Student: The target is a GIY-YIG nuclease family protein, with this sequence: MKTKGTHNYYVYILTNKNKTVLYTGVTNNLKDRLYHHKNPLPFSKAFTAKYKCFYLIHYEHFTEIEQAIKREKQIKGMSRAKKETLISNSNKDWIFLNESI

The starting binder is a nanobody: EVQLVESGGGLVQAGGSLRLFCAASGFTFGIHVMAWLRQAPGKRREWVAYIKLLGGTKYADSVRDRFTISRDNAKNTVSLQMNSLKPEDTAIYFCAALTRFPSPRSLLNERNVHWGQGTQVTVSS

Where do they meet?

Tutor: Every structure and outcome here is computed, not measured. Numbering runs sequentially along each chain, without an antibody scheme.

In the binder's CDR1, T28 rests on target S90, the G30 backbone hydrogen-bonds to target Y59, I31 lies against target N91 and L97, and V33 meets target S100. In CDR2, K52 hydrogen-bonds to the backbone of target E99, while L53 and L54 cover a largely hydrophobic patch formed by target Y10, L30, Y59, L97 and I101. L53 also shares a backbone hydrogen bond with target S100.

Student: The first trial combines I31→N, L53→I and R100→K. I31 and L53 sit as you describe, and binder R100 has no steady contact. Could these edits weaken the interaction?

Tutor: Yes, they likely weaken it, so the start remains the parent sequence, the design that each trial builds on. N31 hydrogen-bonds to the backbone of target S90 but leaves target N91. I53 loses target L97, and L54 loses target Y59. The lost packing may outweigh the new bond, though no single edit can be blamed.

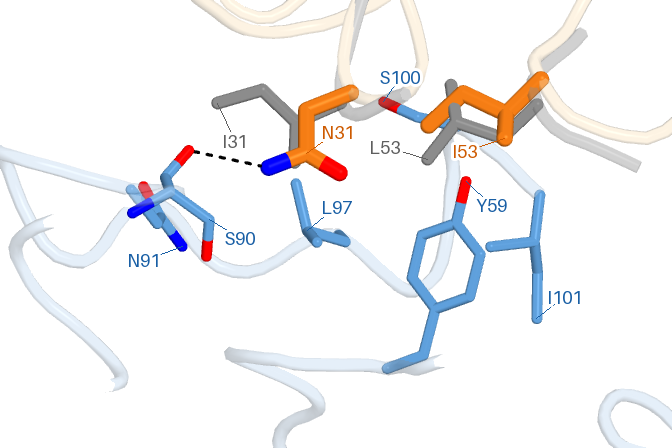
L53→I and I31→N, with old side chains in gray, new ones in orange, and target residues including Y59, S90 and L97 in blue. These views use one predicted model apiece and draw its polar contacts as dashes; some don't hold up in repeat predictions, and the text doesn't count them.

Student: Binder L53 nestles among target Y59, L97, S100 and I101. Does L53→Y hurt binding?

Tutor: Yes, it is predicted to hurt badly. The variant cannot be placed on the target with confidence, so its contacts are unknown. The tyrosine ring may be too large for the space that leucine fills.

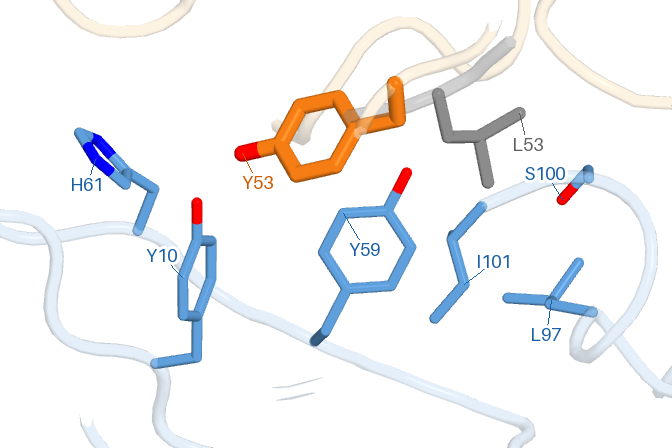
L53→Y with target Y59, L97, S100 and I101.

Student: Binder P102, in CDR3, has no lasting contact. Is the P102→R variant predicted to bind more weakly than the parent sequence, or more strongly?

Tutor: More strongly, most likely, and the edit is carried forward. R102 only grazes target E99, and binder L53 gains a backbone hydrogen bond with target M1. A positive charge near the glutamate may help, as may freeing the loop from proline's constraint.

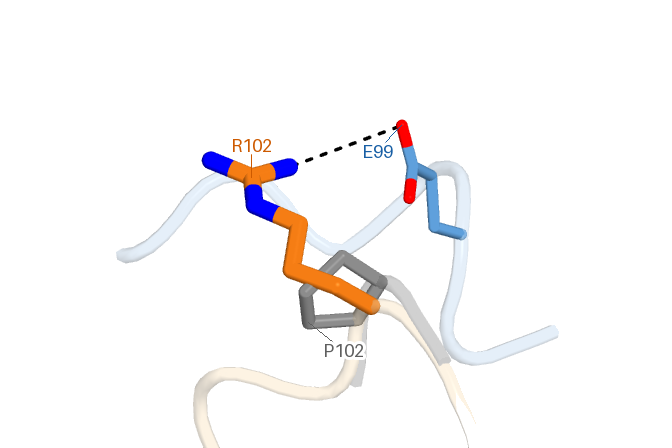
P102→R with target E99.

Student: Given that light touch on target E99, does R102→K cost us anything?

Tutor: No cost is predicted; binding holds, and the parent sequence keeps R102. K102 makes no steady contact, and the bond to target M1 disappears, so neither contact seems essential. Either the charge or the removal of proline could still explain the earlier gain.

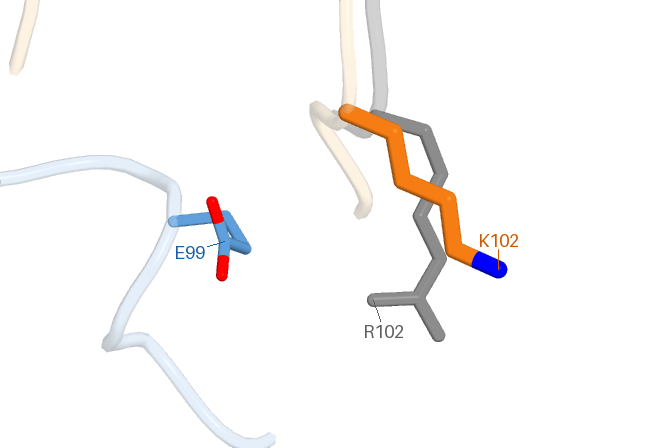
R102→K with target E99.

Student: Binder G30 holds target Y59 through its backbone alone. Should I prioritize G30→K when choosing which binders to make?

Tutor: Yes, prioritize it; predicted binding rises, and K30 joins the parent sequence. It keeps that bond, adds one to the backbone of target Y59, and lies against that tyrosine. Binder T28 and T99 gain hydrogen bonds to target S90 and S100 respectively, while the bond to target M1 goes. Lysine probably suits this spot because it offers both a long carbon chain for packing and a hydrogen-bonding tip.

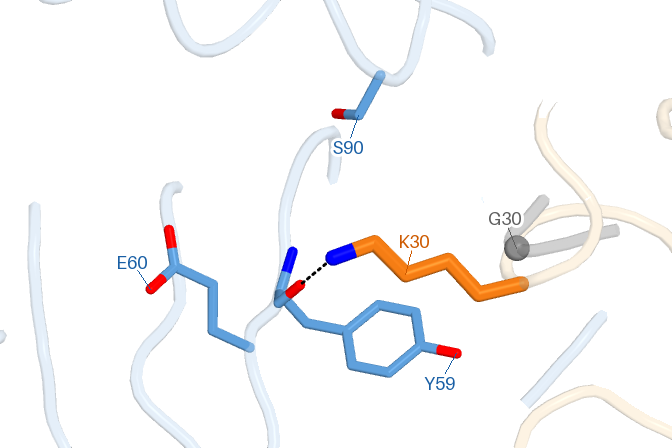
G30→K with target Y59, E60 and S90.

Student: Binder F101 just brushes target E99 and S100. Could F101→N weaken the interaction?

Tutor: Yes, it likely weakens it. N101 has no steady contact, but the loss of such faint contacts hardly explains the result.

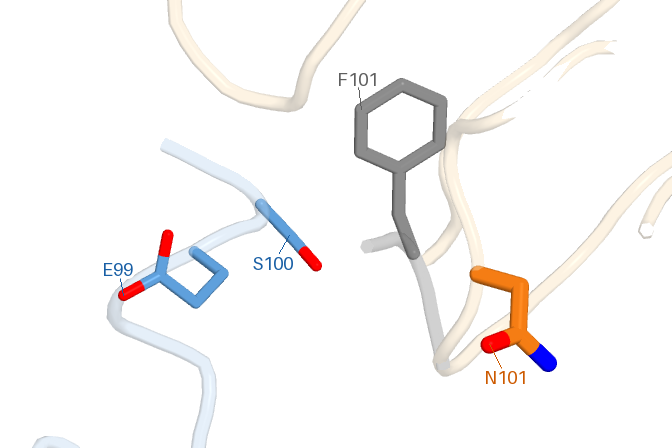
F101→N with target E99 and S100.

Student: Binder K30 engages target Y59, T99 and R100 lean on target I95, and the T99 backbone bonds to target S100. Does combining K30→S, T99→K and R100→G hurt binding?

Tutor: Yes, the prediction is that it hurts. K99 stays on target I95 and forms a salt bridge with target D93, but lacks the bond to target S100. S30 keeps only its backbone bond, and G100 scarcely reaches target I95. The salt bridge apparently cannot make up for the combined losses.

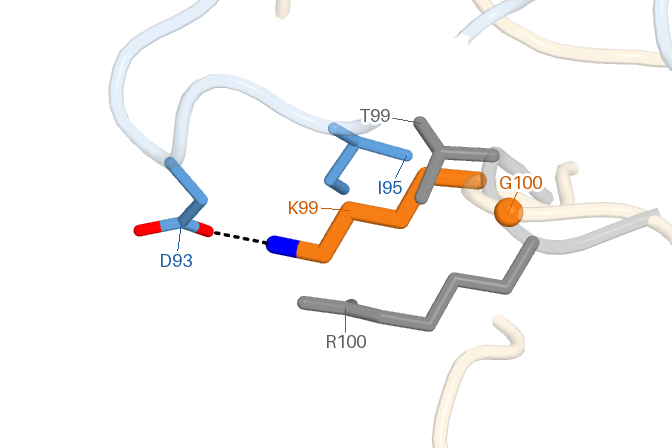
T99→K and R100→G with target D93 and I95.

Student: Binder L53 still touches target Y59, L97, S100 and I101. Would a variant with L53→I alone be expected to bind more weakly than the parent sequence, or more strongly?

Tutor: Probably neither; they are predicted to be roughly equal, and L53 stays. Isoleucine keeps the same neighbors and the backbone bond, as suits a similarly sized hydrophobic residue. That points toward the other edits in the first trial, although the parent sequence differs now.

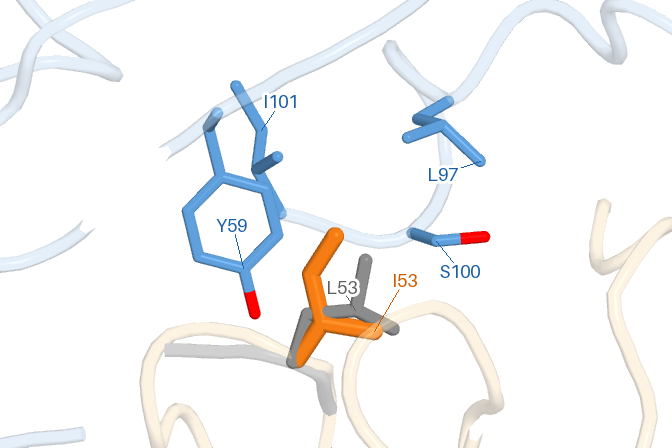
L53→I with target Y59, L97, S100 and I101.

Student: Binder T28 bonds to target S90, R100 rests on target I95, and R102 grazes target E99. Do T28→N, R100→H and R102→Y together cost us anything?

Tutor: Yes, some binding is expected to be lost. Each new residue keeps its predecessor's contacts, and the bond to target M1 returns. However, K30 no longer lies against target Y59, and T99 loses its bond to target S100, so the cost may be indirect.

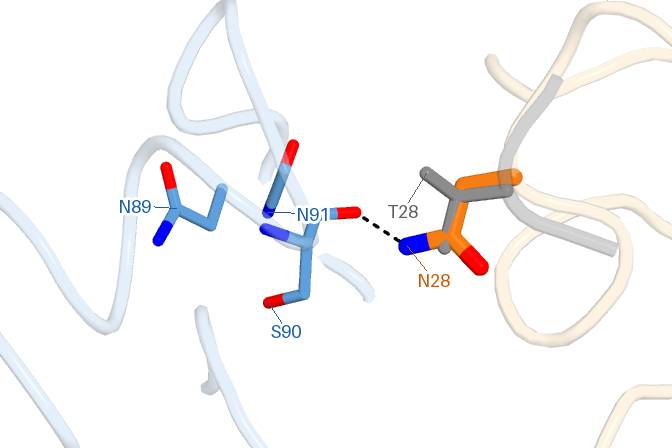
T28→N with target N89, S90 and N91.

Student: Binder K30 holds target Y59, L53 fills the hydrophobic patch, and T99 meets target I95 and S100. Should I prioritize K30→F with L53→T and T99→S?

Tutor: No, deprioritize it; predicted binding falls. F30 lies on target Y59 without lysine's extra hydrogen bond. T53 adds hydrogen bonds to target Y59 and S100 but gives up the hydrophobic packing, and S99 only skims its neighbors. Any of these could contribute.

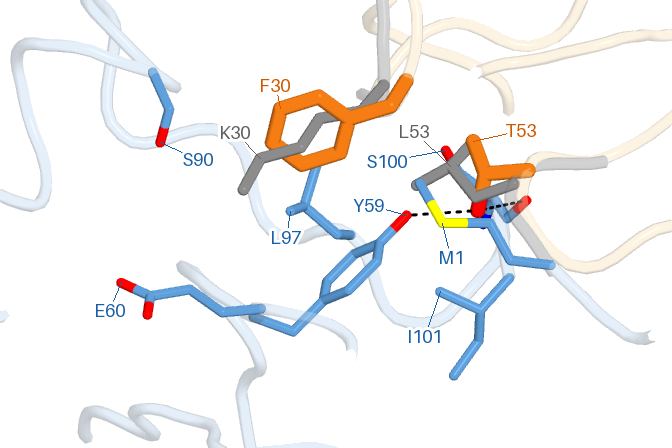
L53→T and K30→F with target Y59, L97, S100 and I101.

Student: Binder L54 sits against target Y10, L30, Y59 and I101. Could L54→F weaken the interaction?

Tutor: Yes, it likely does. F54 touches the same residues, but L53 loses target L97 and T99 loses its bond to target S100. The bigger ring may keep the rest of the binder from settling closely.

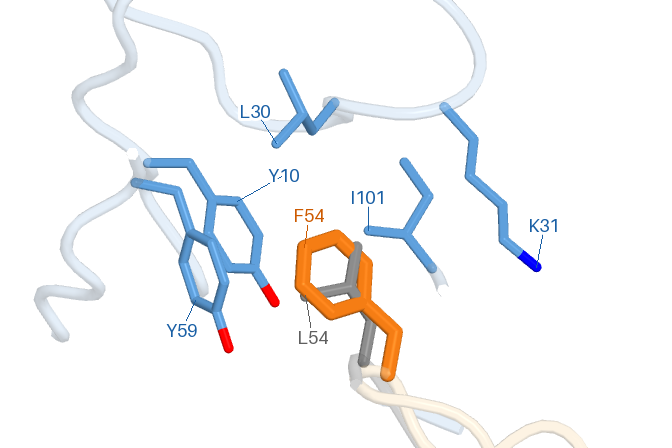
L54→F with target Y10, L30, Y59 and I101.

Student: Binder V33 touches only target S100. Does V33→G hurt binding?

Tutor: Yes, it is predicted to. G33 loses that contact, and K52 loses its bond to the backbone of target E99. Valine may both fill space and help position the lysine.

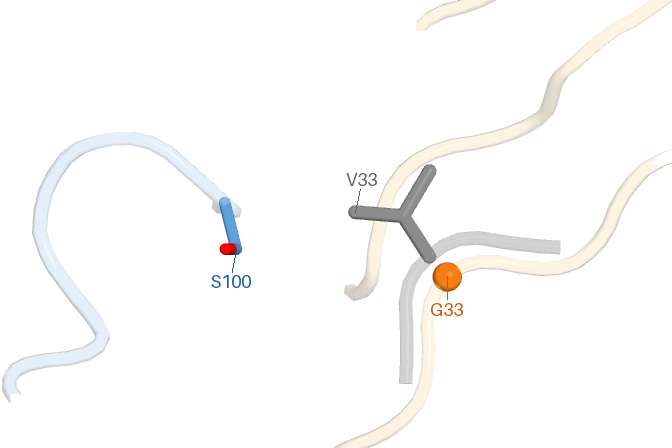
V33→G with target S100.

Student: This trial combines T99→L, E110→P and V113→A. Binder T99 contacts target I95 and S100, while E110 and V113 have no steady contact. Is the variant predicted to bind more weakly or more strongly?

Tutor: More strongly, most likely, and all three edits enter the parent sequence. L99 rests on target I95 without the bond to target S100, and P110 and A113 stay clear of the target. Leucine against isoleucine is a plausible hydrophobic gain, but the other edits could help by shaping CDR3, so the credit cannot be assigned.

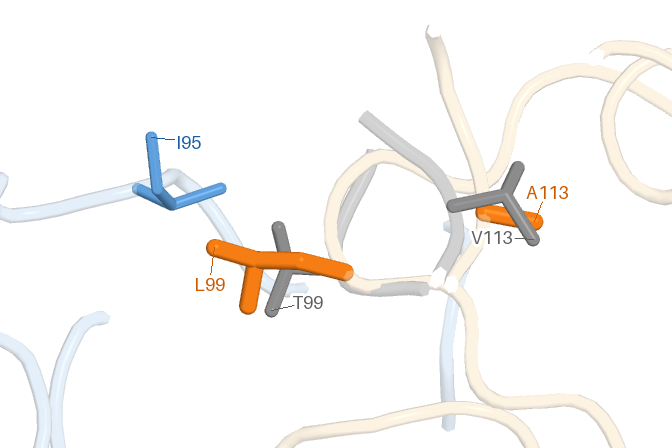
T99→L and V113→A with target I95.

Student: With binder L99 now against target I95, does L99→D cost us anything?

Tutor: Yes, a great deal of predicted binding is lost. D99 hardly reaches target I95, and K30 stops packing against target Y59. A carboxylate is a poor partner for isoleucine, and target D93, within reach of the earlier lysine here, may repel it.

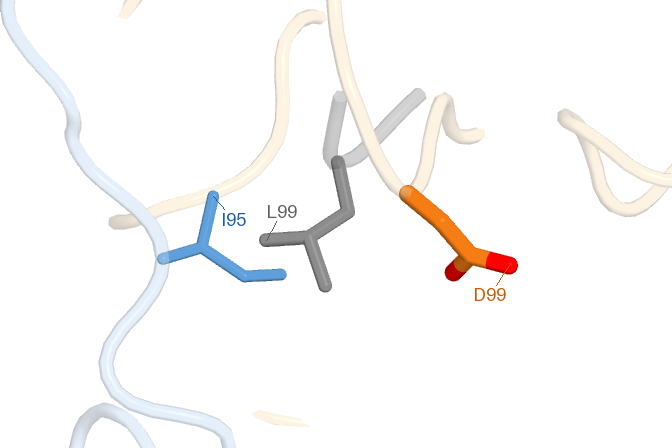
L99→D with target I95.

Student: Binder L54 spans target Y10, L30, Y59 and I101. Should I prioritize L54→V?

Tutor: There is no particular reason to; predicted binding is about the same, and L54 stays. Valine keeps target Y10 and I101 while giving up target L30 and Y59. This position seems to tolerate a smaller aliphatic side chain better than a larger aromatic one.

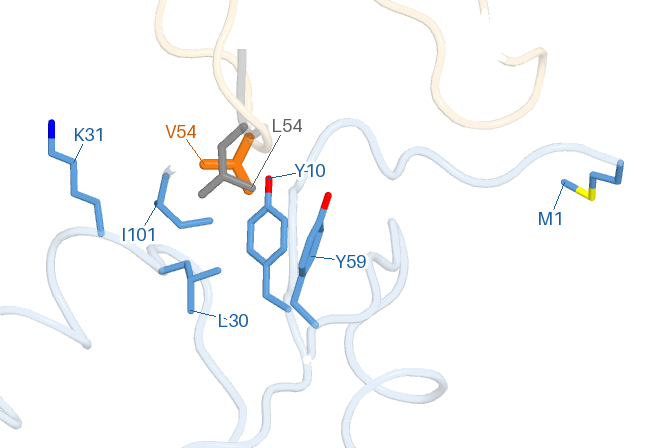
L54→V with target Y10, L30, Y59 and I101.

Student: Back at binder L53, among target Y59, L97, S100 and I101, could L53→T alone weaken the interaction?

Tutor: Yes, it likely weakens it. T53 again adds hydrogen bonds to target Y59 and the backbone of target S100, but stops packing against target Y59, L97 and I101. Binder I31 gains packing with that tyrosine as K30 loses it. Hydrophobic filling appears to be worth more here than extra hydrogen bonds, which polar groups can also make with water.

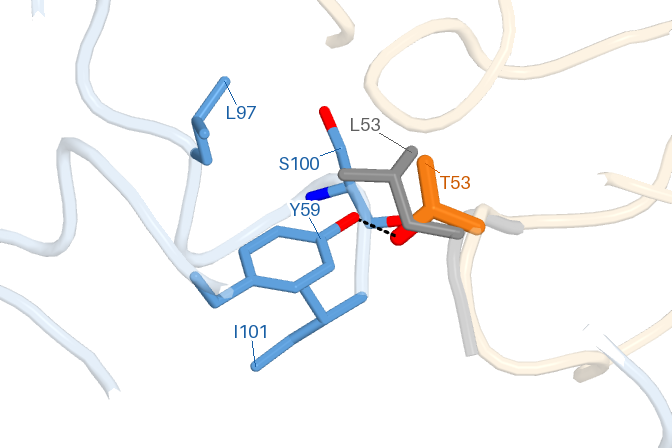
L53→T with target Y59, L97, S100 and I101.

Student: Binder I51 has no steady contact, K52 bonds to target E99 and lies along target S100 and I101, and L53 fills the patch. Does combining I51→W, K52→T and L53→Y hurt binding?

Tutor: Yes, severely, according to the prediction. No reliable bound arrangement emerges, so there are no contacts to read. L53→Y behaves this way alone and may be enough to explain it.

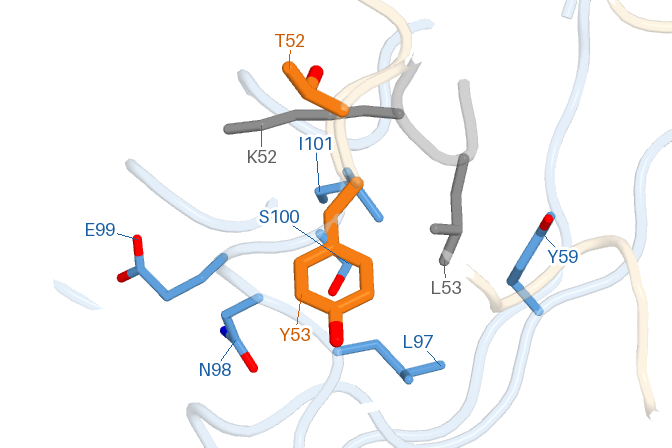
L53→Y and K52→T, laid onto the parent sequence's pose, with target Y59, L97, E99, S100 and I101.

Student: Binder K30 holds target Y59, and K52 and L53 sit as before. Would a variant with K30→F, K52→Y and L53→N be expected to bind more weakly or more strongly?

Tutor: Much more weakly, most likely. The binder shifts on the target. F30 lacks lysine's extra bond, and Y52 keeps target S100 but loses target E99 and I101. N53 hydrogen-bonds to target Y59 but leaves target L97. Disturbing several anchors at once probably accounts for the size of the drop.

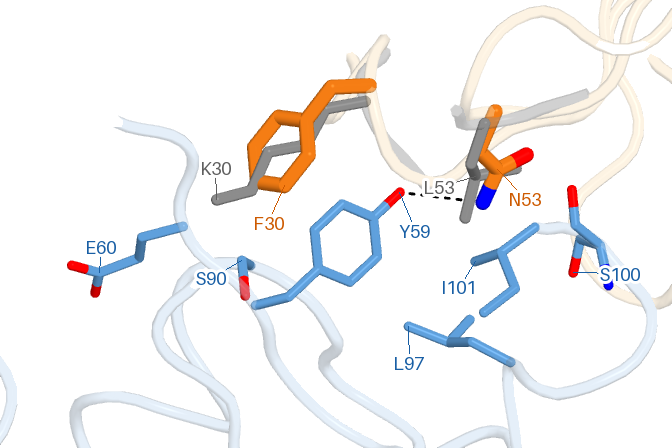
L53→N and K30→F with target Y59, L97, S100 and I101.

Student: Which design comes out best overall?

Tutor: The one carrying G30→K, T99→L, P102→R, E110→P and V113→A. It is predicted to bind far better than the start, with a confidently modelled interface. Its sequence is: EVQLVESGGGLVQAGGSLRLFCAASGFTFKIHVMAWLRQAPGKRREWVAYIKLLGGTKYADSVRDRFTISRDNAKNTVSLQMNSLKPEDTAIYFCAALLRFRSPRSLLNPRNAHWGQGTQVTVSS

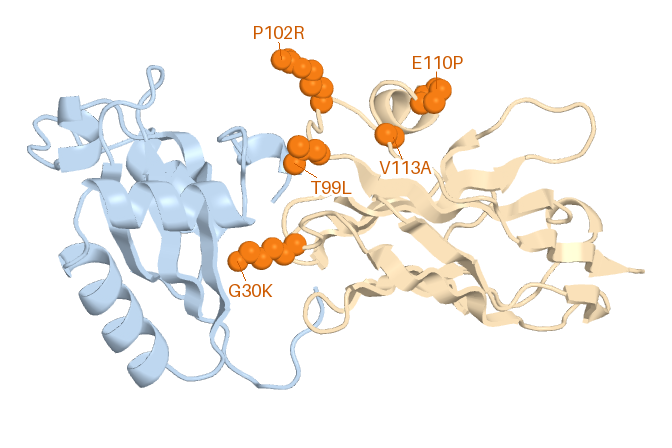
The final complex, with the target in pale blue, the binder in pale orange, and side chains that differ from the start as orange spheres.

Student: So what does this target want from a binder?

Tutor: The predictions favor aliphatic CDR2 side chains on the patch around target Y59 and I101. Binder position 53 does best with leucine or isoleucine, its backbone bonded to target S100, and position 54 with leucine or valine. Beside them, the predictions favor lysine at binder 30 against target Y59, and valine at 33 against target S100. Binder T28, I31 and K52 line the interface and seem worth keeping, though they are changed only in combinations.

In CDR3, the favored design puts binder L99 and R100 against target I95, keeps F101, and has arginine at 102, where lysine does about as well. P110 and A113 accompany L99, with their own contribution unknown.

The predictions most strongly disfavor tyrosine at binder 53 and aspartate at 99 among single edits, followed by threonine at 53, phenylalanine at 54, glycine at 33 and asparagine at 101. Across this site, they favor keeping close hydrophobic packing over trading it for a new hydrogen bond or salt bridge.